Interviewer: The target is an SsgA family sporulation/cell division regulator from Phytoactinopolyspora.

Target sequence: MERTMVSYPMTLQLLTTPTGARPLPAEFHYYPNDPLAVTILFDSRSEAPVRWVFARELLSDGLDRQAGLGDVSICPVEDEHGLPSIQIQLSSPDGDAFIVAPAEEVEEFLARTWRAVPPGTESSRLNIDLALDALLNGA

Starting minibinder sequence: SRFREKVLKAVEEFQKEIASFSPDWTEEVLREKRKRFLRKRAPELSEEEVEEIADIIRELEEKGVLPKPSVEGEPLGFLR

In silico complex, binder last:
Amino acid sequence: MERTMVSYPMTLQLLTTPTGARPLPAEFHYYPNDPLAVTILFDSRSEAPVRWVFARELLSDGLDRQAGLGDVSICPVEDEHGLPSIQIQLSSPDGDAFIVAPAEEVEEFLARTWRAVPPGTESSRLNIDLALDALLNGA
Amino acid sequence: SRFREKVLKAVEEFQKEIASFSPDWTEEVLREKRKRFLRKRAPELSEEEVEEIADIIRELEEKGVLPKPSVEGEPLGFLR
Repeated sequence: MERTMVSYPMTLQLLTTPTGARPLPAEFHYYPNDPLAVTILFDSRSEAPVRWVFARELLSDGLDRQAGLGDVSICPVEDEHGLPSIQIQLSSPDGDAFIVAPAEEVEEFLARTWRAVPPGTESSRLNIDLALDALLNGA
Repeated sequence: SRFREKVLKAVEEFQKEIASFSPDWTEEVLREKRKRFLRKRAPELSEEEVEEIADIIRELEEKGVLPKPSVEGEPLGFLR
């Protein structure tokens, strides 16, 4: 079976004030040759879209509970209509952004990535062992 | 060896968080973020071990063994 990139267009909500939000077009991407990571292309229909890359496991953990200790933090929330969603917090030296994504669509994206490369089969542990042996013994 | 086991454990924990770092920052900033992560997740490491493992993580990223986080353009450009 060929391994193909997973692409999932999604309209997110960018929180602008405590009570305000605006739609933010995005695309979620997963590349089987980088199997531990997902990519979100924020503002995907604009002239200056922004790509963020982070762990696939962070996204799936964020559906159940707050996850992330770095510049990406994800937690379950309800949207303005009471529907299940996740809140993605992006941190940078210029400030923070808070973005809400529908949980149902995030789950579908993840399911597609899991069909392409099931969790636990990413093969990164063996590659890490081999690379570490080269680094530590070659030094 | 005992050091190799510390490295493997740290790398496994780092893999869960590596994509949360913004790659548009300088390598100097990224190095400090790797060290801060290691101190938080593996407090048993000495400062010398933190320095060494941070360098190993960088090497693994350059070799393509660990994913490199990337951000093109301004990290929060959509806020404008």

Designer: All the structures and binding outcomes here are computer predictions, not measurements.

Interviewer: The first design has Leu66→Ile, in a binder loop. What does the leucine touch?

Designer: The starting binder, our reference, has no reliable placement on the target, so none of its residues has known contacts. The mutation is predicted to be harmless. It only moves a side-chain branch, and the placement stays uncertain.

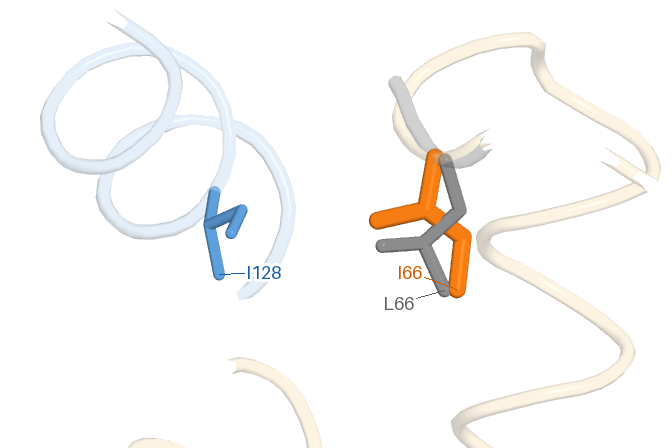
Leu66→Ile near target Ile128, with the old side chain gray, the new one orange and target residues blue. Throughout, dashed lines are the polar contacts of just the one model drawn; a bond that most other predictions lack is treated as absent in the text.

Interviewer: What about Val65→Ile, next door?

Designer: Valine's partners are unknown too. The design ranks about level with the reference, and the extra carbon brings no dependable pose.

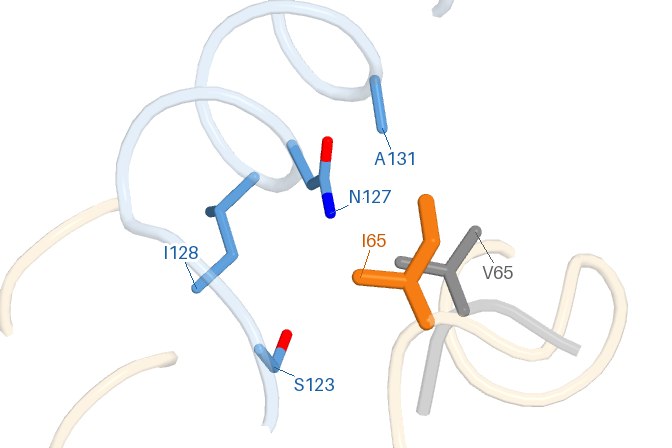
Val65→Ile with target Ser123, Asn127, Ile128 and Ala131.

Interviewer: And Arg4→Thr, in the binder's first helix?

Designer: That trades a long, positive side chain with no assigned partner for a short, neutral one. Predicted affinity is essentially unchanged, and the binder remains unplaced.

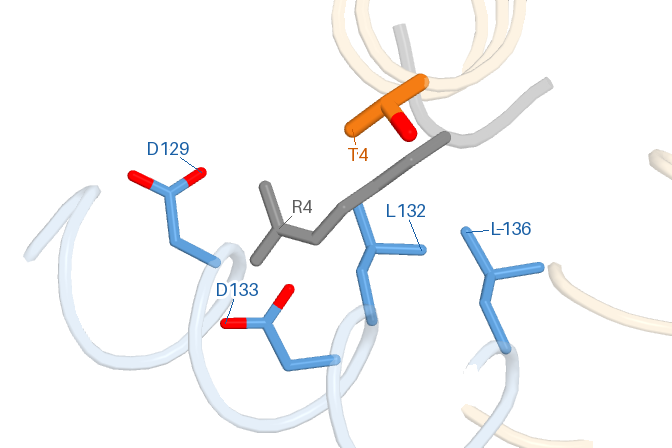
Arg4→Thr with target Asp129, Leu132, Asp133 and Leu136.

Interviewer: What does Glu74→Gly do?

Designer: It removes an acidic loop side chain whose contacts are undefined. The loss is predicted to be harmless, though with no settled pose before or after, that says little about the position.

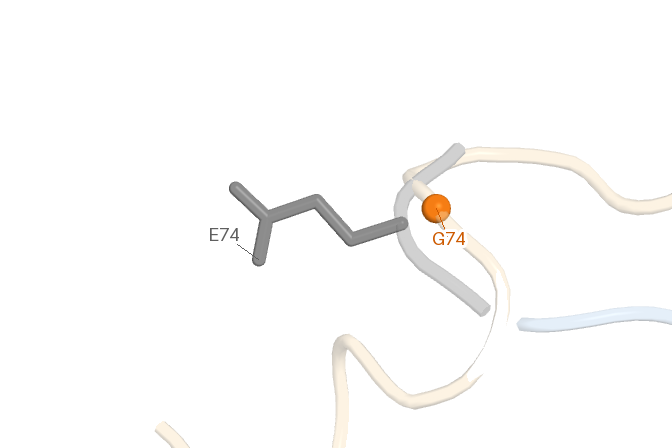
Glu74→Gly, with no target residue near enough to draw.

Interviewer: How does Gln15→Glu fare?

Designer: This first-helix glutamine has no established partner. Adding a negative charge leaves the ranking about where it is, and the binder's position is still unresolved.

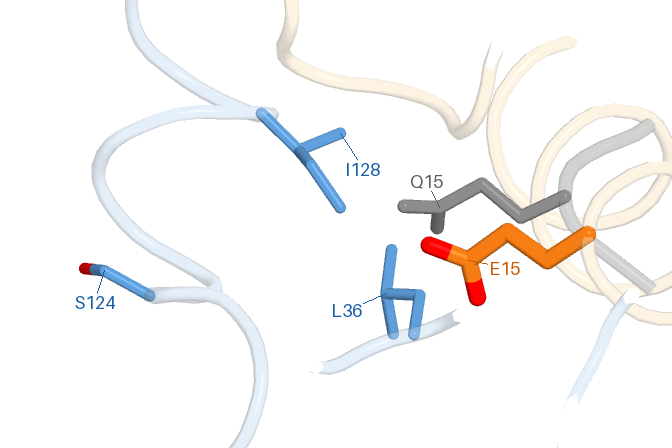
Gln15→Glu with target Leu36, Ser124 and Ile128.

Interviewer: What if Arg4→Gln comes together with Lys40→Arg, in the second helix?

Designer: Neither original residue has reliable contacts, and the pair is predicted to be harmless. Contacts do emerge, with Gln4 against target Leu136 and Arg40 against target Leu69, but they bring no clear advantage, so neither mutation is kept.

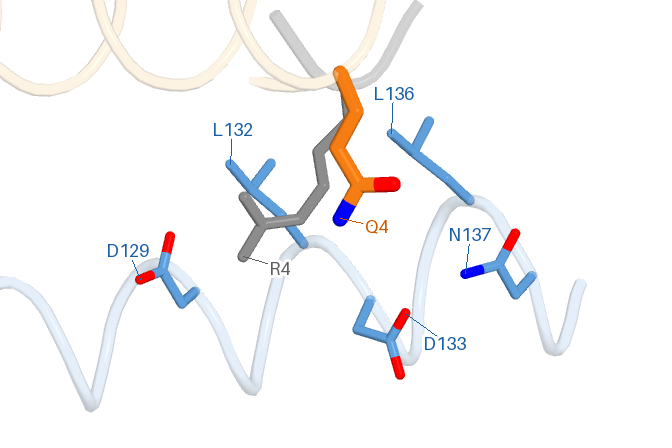
Arg4→Gln with target Asp129, Leu132, Asp133 and Leu136.

Interviewer: What happens with Leu76→Arg, near the binder's C-terminus?

Designer: This loop leucine's surroundings are uncertain. The design ranks lower and has no trustworthy pose. A charge may be unwelcome in place of a hydrophobic group here, but no contacts confirm that.

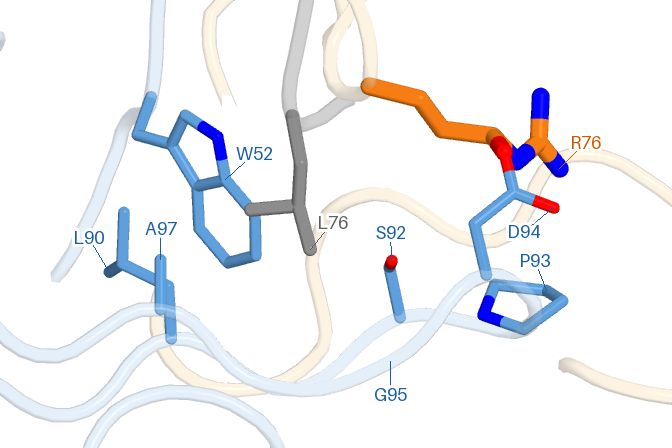
Leu76→Arg with target Trp52, Leu90, Ser92 and Asp94.

Interviewer: How about Glu17→Arg in the first helix, with Leu66→His?

Designer: Neither the glutamate nor the leucine has a known partner. Together the mutations are predicted to be harmful. The binder is still unplaced, and the charge reversal can't be separated from the more polar loop.

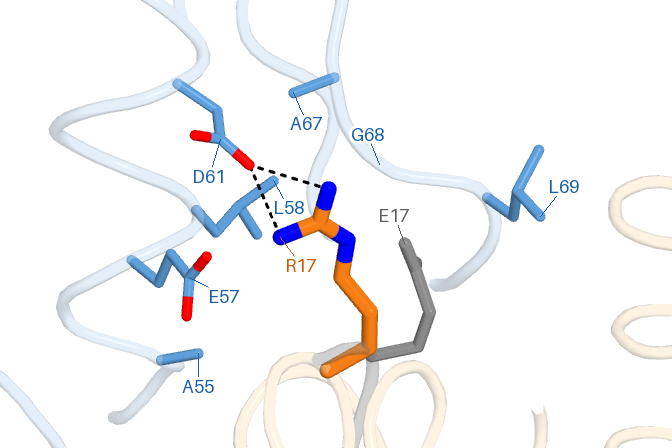
Glu17→Arg with target Glu57, Leu58, Asp61 and Leu69.

Interviewer: And Ser20→Ala in the first helix, with Leu76→Phe?

Designer: Both original residues lack defined contacts. Predicted affinity holds about steady, with no firm pose. Phenylalanine may be easier to accommodate than arginine because it keeps position 76 hydrophobic, though the alanine clouds that comparison.

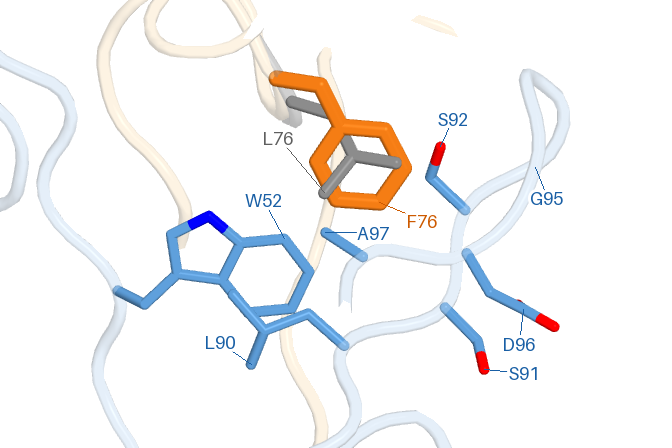
Leu76→Phe with target Trp52, Leu90, Ser92 and Ala97.

Interviewer: What does Glu17→Asn do alone?

Designer: It replaces that unassigned glutamate with a shorter, neutral side chain. The design ranks much like the reference and stays unplaced, so removing the charge is apparently not enough.

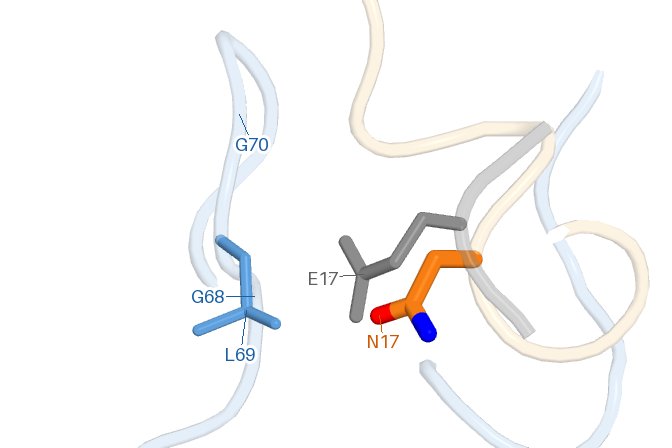
Glu17→Asn with target Gly68, Leu69 and Gly70.

Interviewer: What about Val71→Ile?

Designer: This loop valine has no dependable contacts either. Predicted affinity decreases, and we keep the starting binder. With the pose still uncertain, the structure offers no explanation.

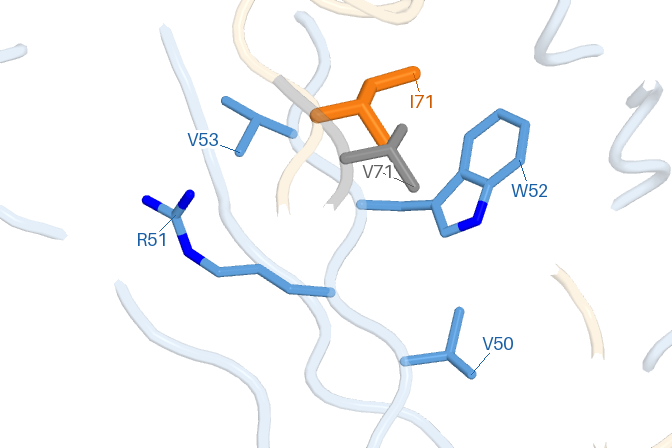
Val71→Ile with target Val50, Arg51, Trp52 and Val53.

Interviewer: How does Glu17→Tyr fare with Gly73→Lys, in the loop?

Designer: Neither old residue has known partners. The design ranks far higher and becomes the reference, with a well-defined pose. Tyr17 lies against the target's helical residues Glu57, Leu58 and Asp61, and hydrogen-bonds to Asp61. Lys73 rests on target Trp52 and forms a salt bridge with target Asp71.

Both plausibly suit surfaces that mix acidic and hydrophobic groups: tyrosine offers a ring and a hydroxyl, lysine a carbon chain and a positive tip. This design alone can't divide the credit.

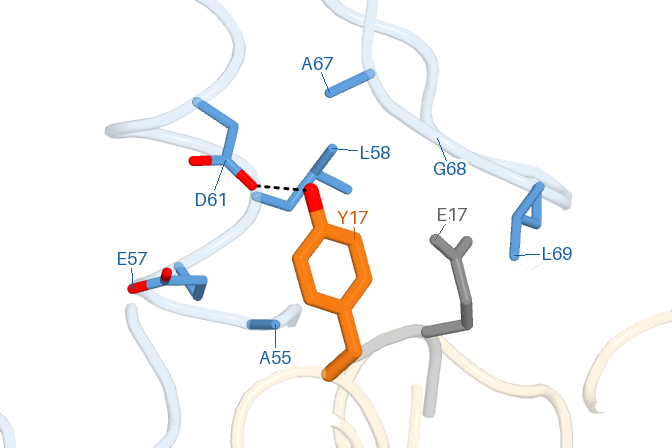
Glu17→Tyr with target Glu57, Leu58, Asp61 and Leu69.

Interviewer: What does Glu72→Ile do to that reference?

Designer: Glu72 forms a salt bridge with target Arg51 and touches target Val53, with which it shares a backbone hydrogen bond. The mutation is predicted to be helpful and is carried forward. Ile72 keeps the backbone bond and nestles against both residues, while the binder's Glu74 takes up a salt bridge with Arg51. A branched, hydrophobic side chain probably suits this target strand, especially when a neighbor can supply the charge pairing.

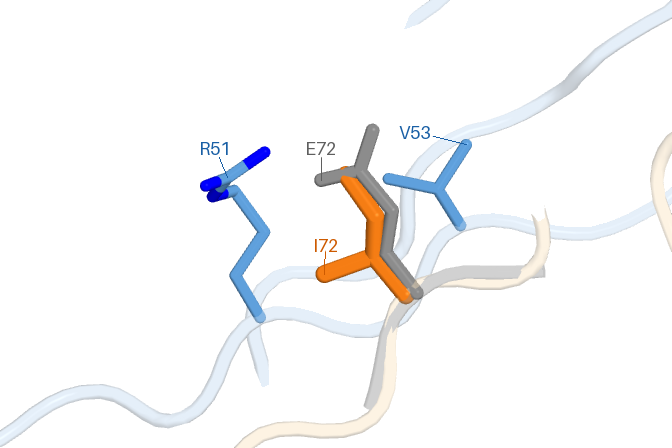
Glu72→Ile with target Arg51 and Val53.

Interviewer: And Lys73→Gly, restoring the original residue?

Designer: Lys73 touches target Trp52, Asp71 and Ser92, pairs its charge with Asp71, and hydrogen-bonds to the backbone of target Ser91. Without it, predicted affinity decreases sharply and the pose becomes unreliable, even with Tyr17 present. That points to lysine as an anchor, although glycine's flexibility may add to the loss.

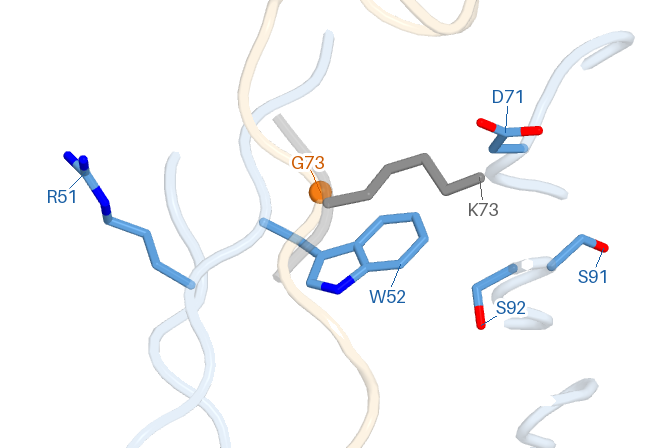
Lys73→Gly with target Trp52, Asp71, Ser91 and Ser92.

Interviewer: What happens with Tyr17→Ile?

Designer: The tyrosine sits against target Glu57 and Leu58 and hydrogen-bonds to target Asp61. The design ranks lower. Ile17 reaches only Leu58. Elsewhere, the binder's Ile72 loses its packing against target Arg51, while its Glu12 gains contact with target Arg125. Hydrophobicity alone seems a poor substitute for tyrosine's reach and hydroxyl.

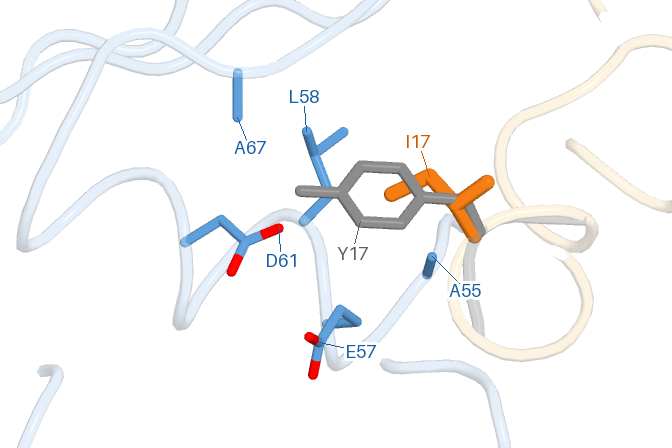
Tyr17→Ile with target Glu57, Leu58 and Asp61.

Interviewer: What about Glu74→Asp?

Designer: Glu74 lies along target Arg51, with a salt bridge and backbone hydrogen bonding, and its backbone also bonds to target Trp52. Shortening it is predicted to be very harmful. Asp74 merely grazes target Val50, and the binder shifts. Its Tyr17 leaves target Glu57, and its Ala19 leaves target Ala37 and Ala55. New contacts don't compensate: binder Lys16 pairs with Glu57, and binder Trp25 and Lys33 meet target Asp71.

The charge is the same, so length or backbone preference probably matters. Glycine was presumably tolerated here earlier because there was no settled interface to disturb.

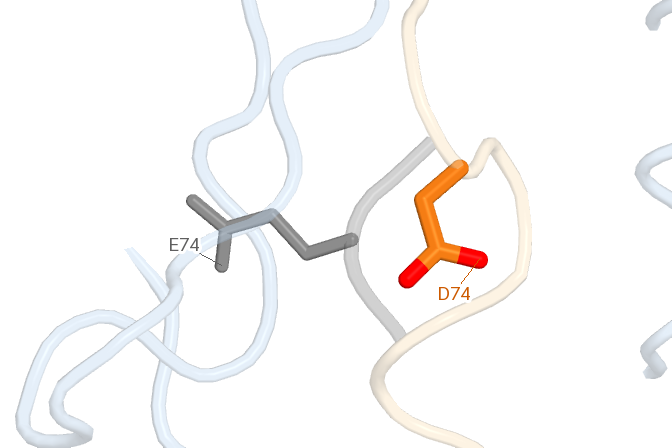
Glu74→Asp, with the old binder laid onto the new pose and no target residue near enough to draw.

Interviewer: How does Lys40→Trp fare?

Designer: Lys40 hydrogen-bonds to Gln66 in a target loop, including to its backbone. With tryptophan, predicted affinity increases, and this becomes the reference. Trp40 gives up those bonds and leans on target Ala67, while binder Glu12 gains contact with target Arg125. Covering a nonpolar spot with a broad ring may be worth more than hydrogen bonds that water can also supply. Arginine brought no clear gain here, though it came with another mutation and in the starting binder.

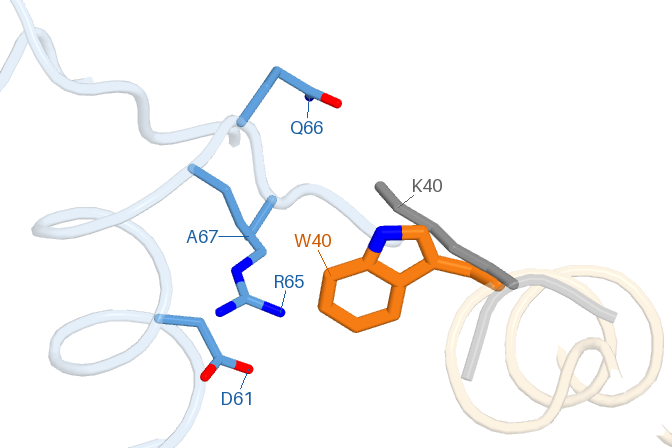
Lys40→Trp with target Asp61, Arg65, Gln66 and Ala67.

Interviewer: And Tyr17→Val?

Designer: Tyrosine still contacts target Glu57 and Leu58 and bonds to target Asp61. The mutation is predicted to be harmful. Val17 touches only Glu57, and the binder also loses the contacts of its Ala19 with target Ala37 and its Phe37 with target Leu69. Like isoleucine, valine is short, has no hydroxyl and suits a helix less well, any of which could contribute.

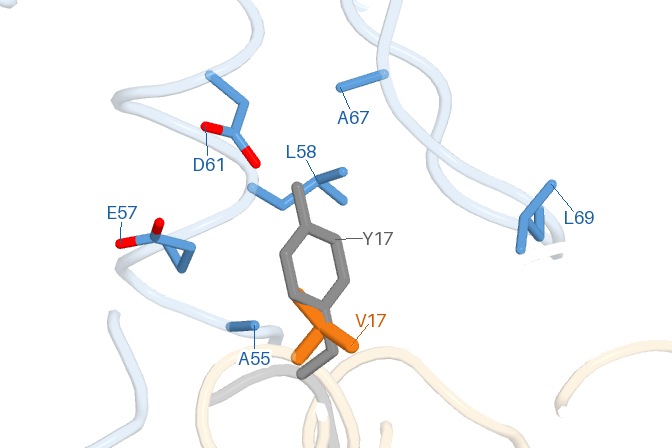
Tyr17→Val with target Glu57, Leu58, Asp61 and Leu69.

Interviewer: Which design comes out best overall?

Designer: The one carrying Glu17→Tyr, Lys40→Trp, Glu72→Ile and Gly73→Lys. It ranks far higher than the start and has a confidently predicted interface.

Final sequence: SRFREKVLKAVEEFQKYIASFSPDWTEEVLREKRKRFLRWRAPELSEEEVEEIADIIRELEEKGVLPKPSVIKEPLGFLR

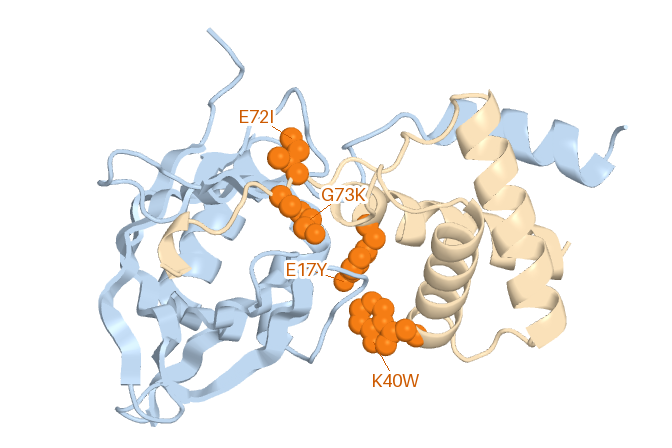
The final complex, with the target pale blue, the binder pale orange and side chains that differ from the start as orange spheres.

Interviewer: What does this target want from a binder?

Designer: The predictions favor a loop running along the target strand from Arg51 to Val53, held by backbone hydrogen bonds. In that binder loop, they favor hydrophobic isoleucine at 72, lysine at 73 to reach target Trp52 and Asp71, and glutamate at 74 to pair with target Arg51. In the binder's helices, they favor tyrosine at 17, spanning target Leu58 and Asp61, and tryptophan at 40, against target Ala67.

Other modelled contacts are less well tested. The binder's Leu76, Phe78 and Leu79 cover a hydrophobic patch that includes target Leu14, Trp52, Leu90 and Ala97. Its Val7, Leu8 and Val11 meet the target helix at Ile128 and Leu132. Binder Arg4 pairs with target Asp129 and Asp133, and binder Arg41 with target Glu57 and Asp61.

The predictions most strongly disfavor glycine at 73 and aspartate at 74, and also count against isoleucine or valine at 17. Arginine at 76 and isoleucine at 71 look unfavorable too, though that evidence comes from binders with no settled pose.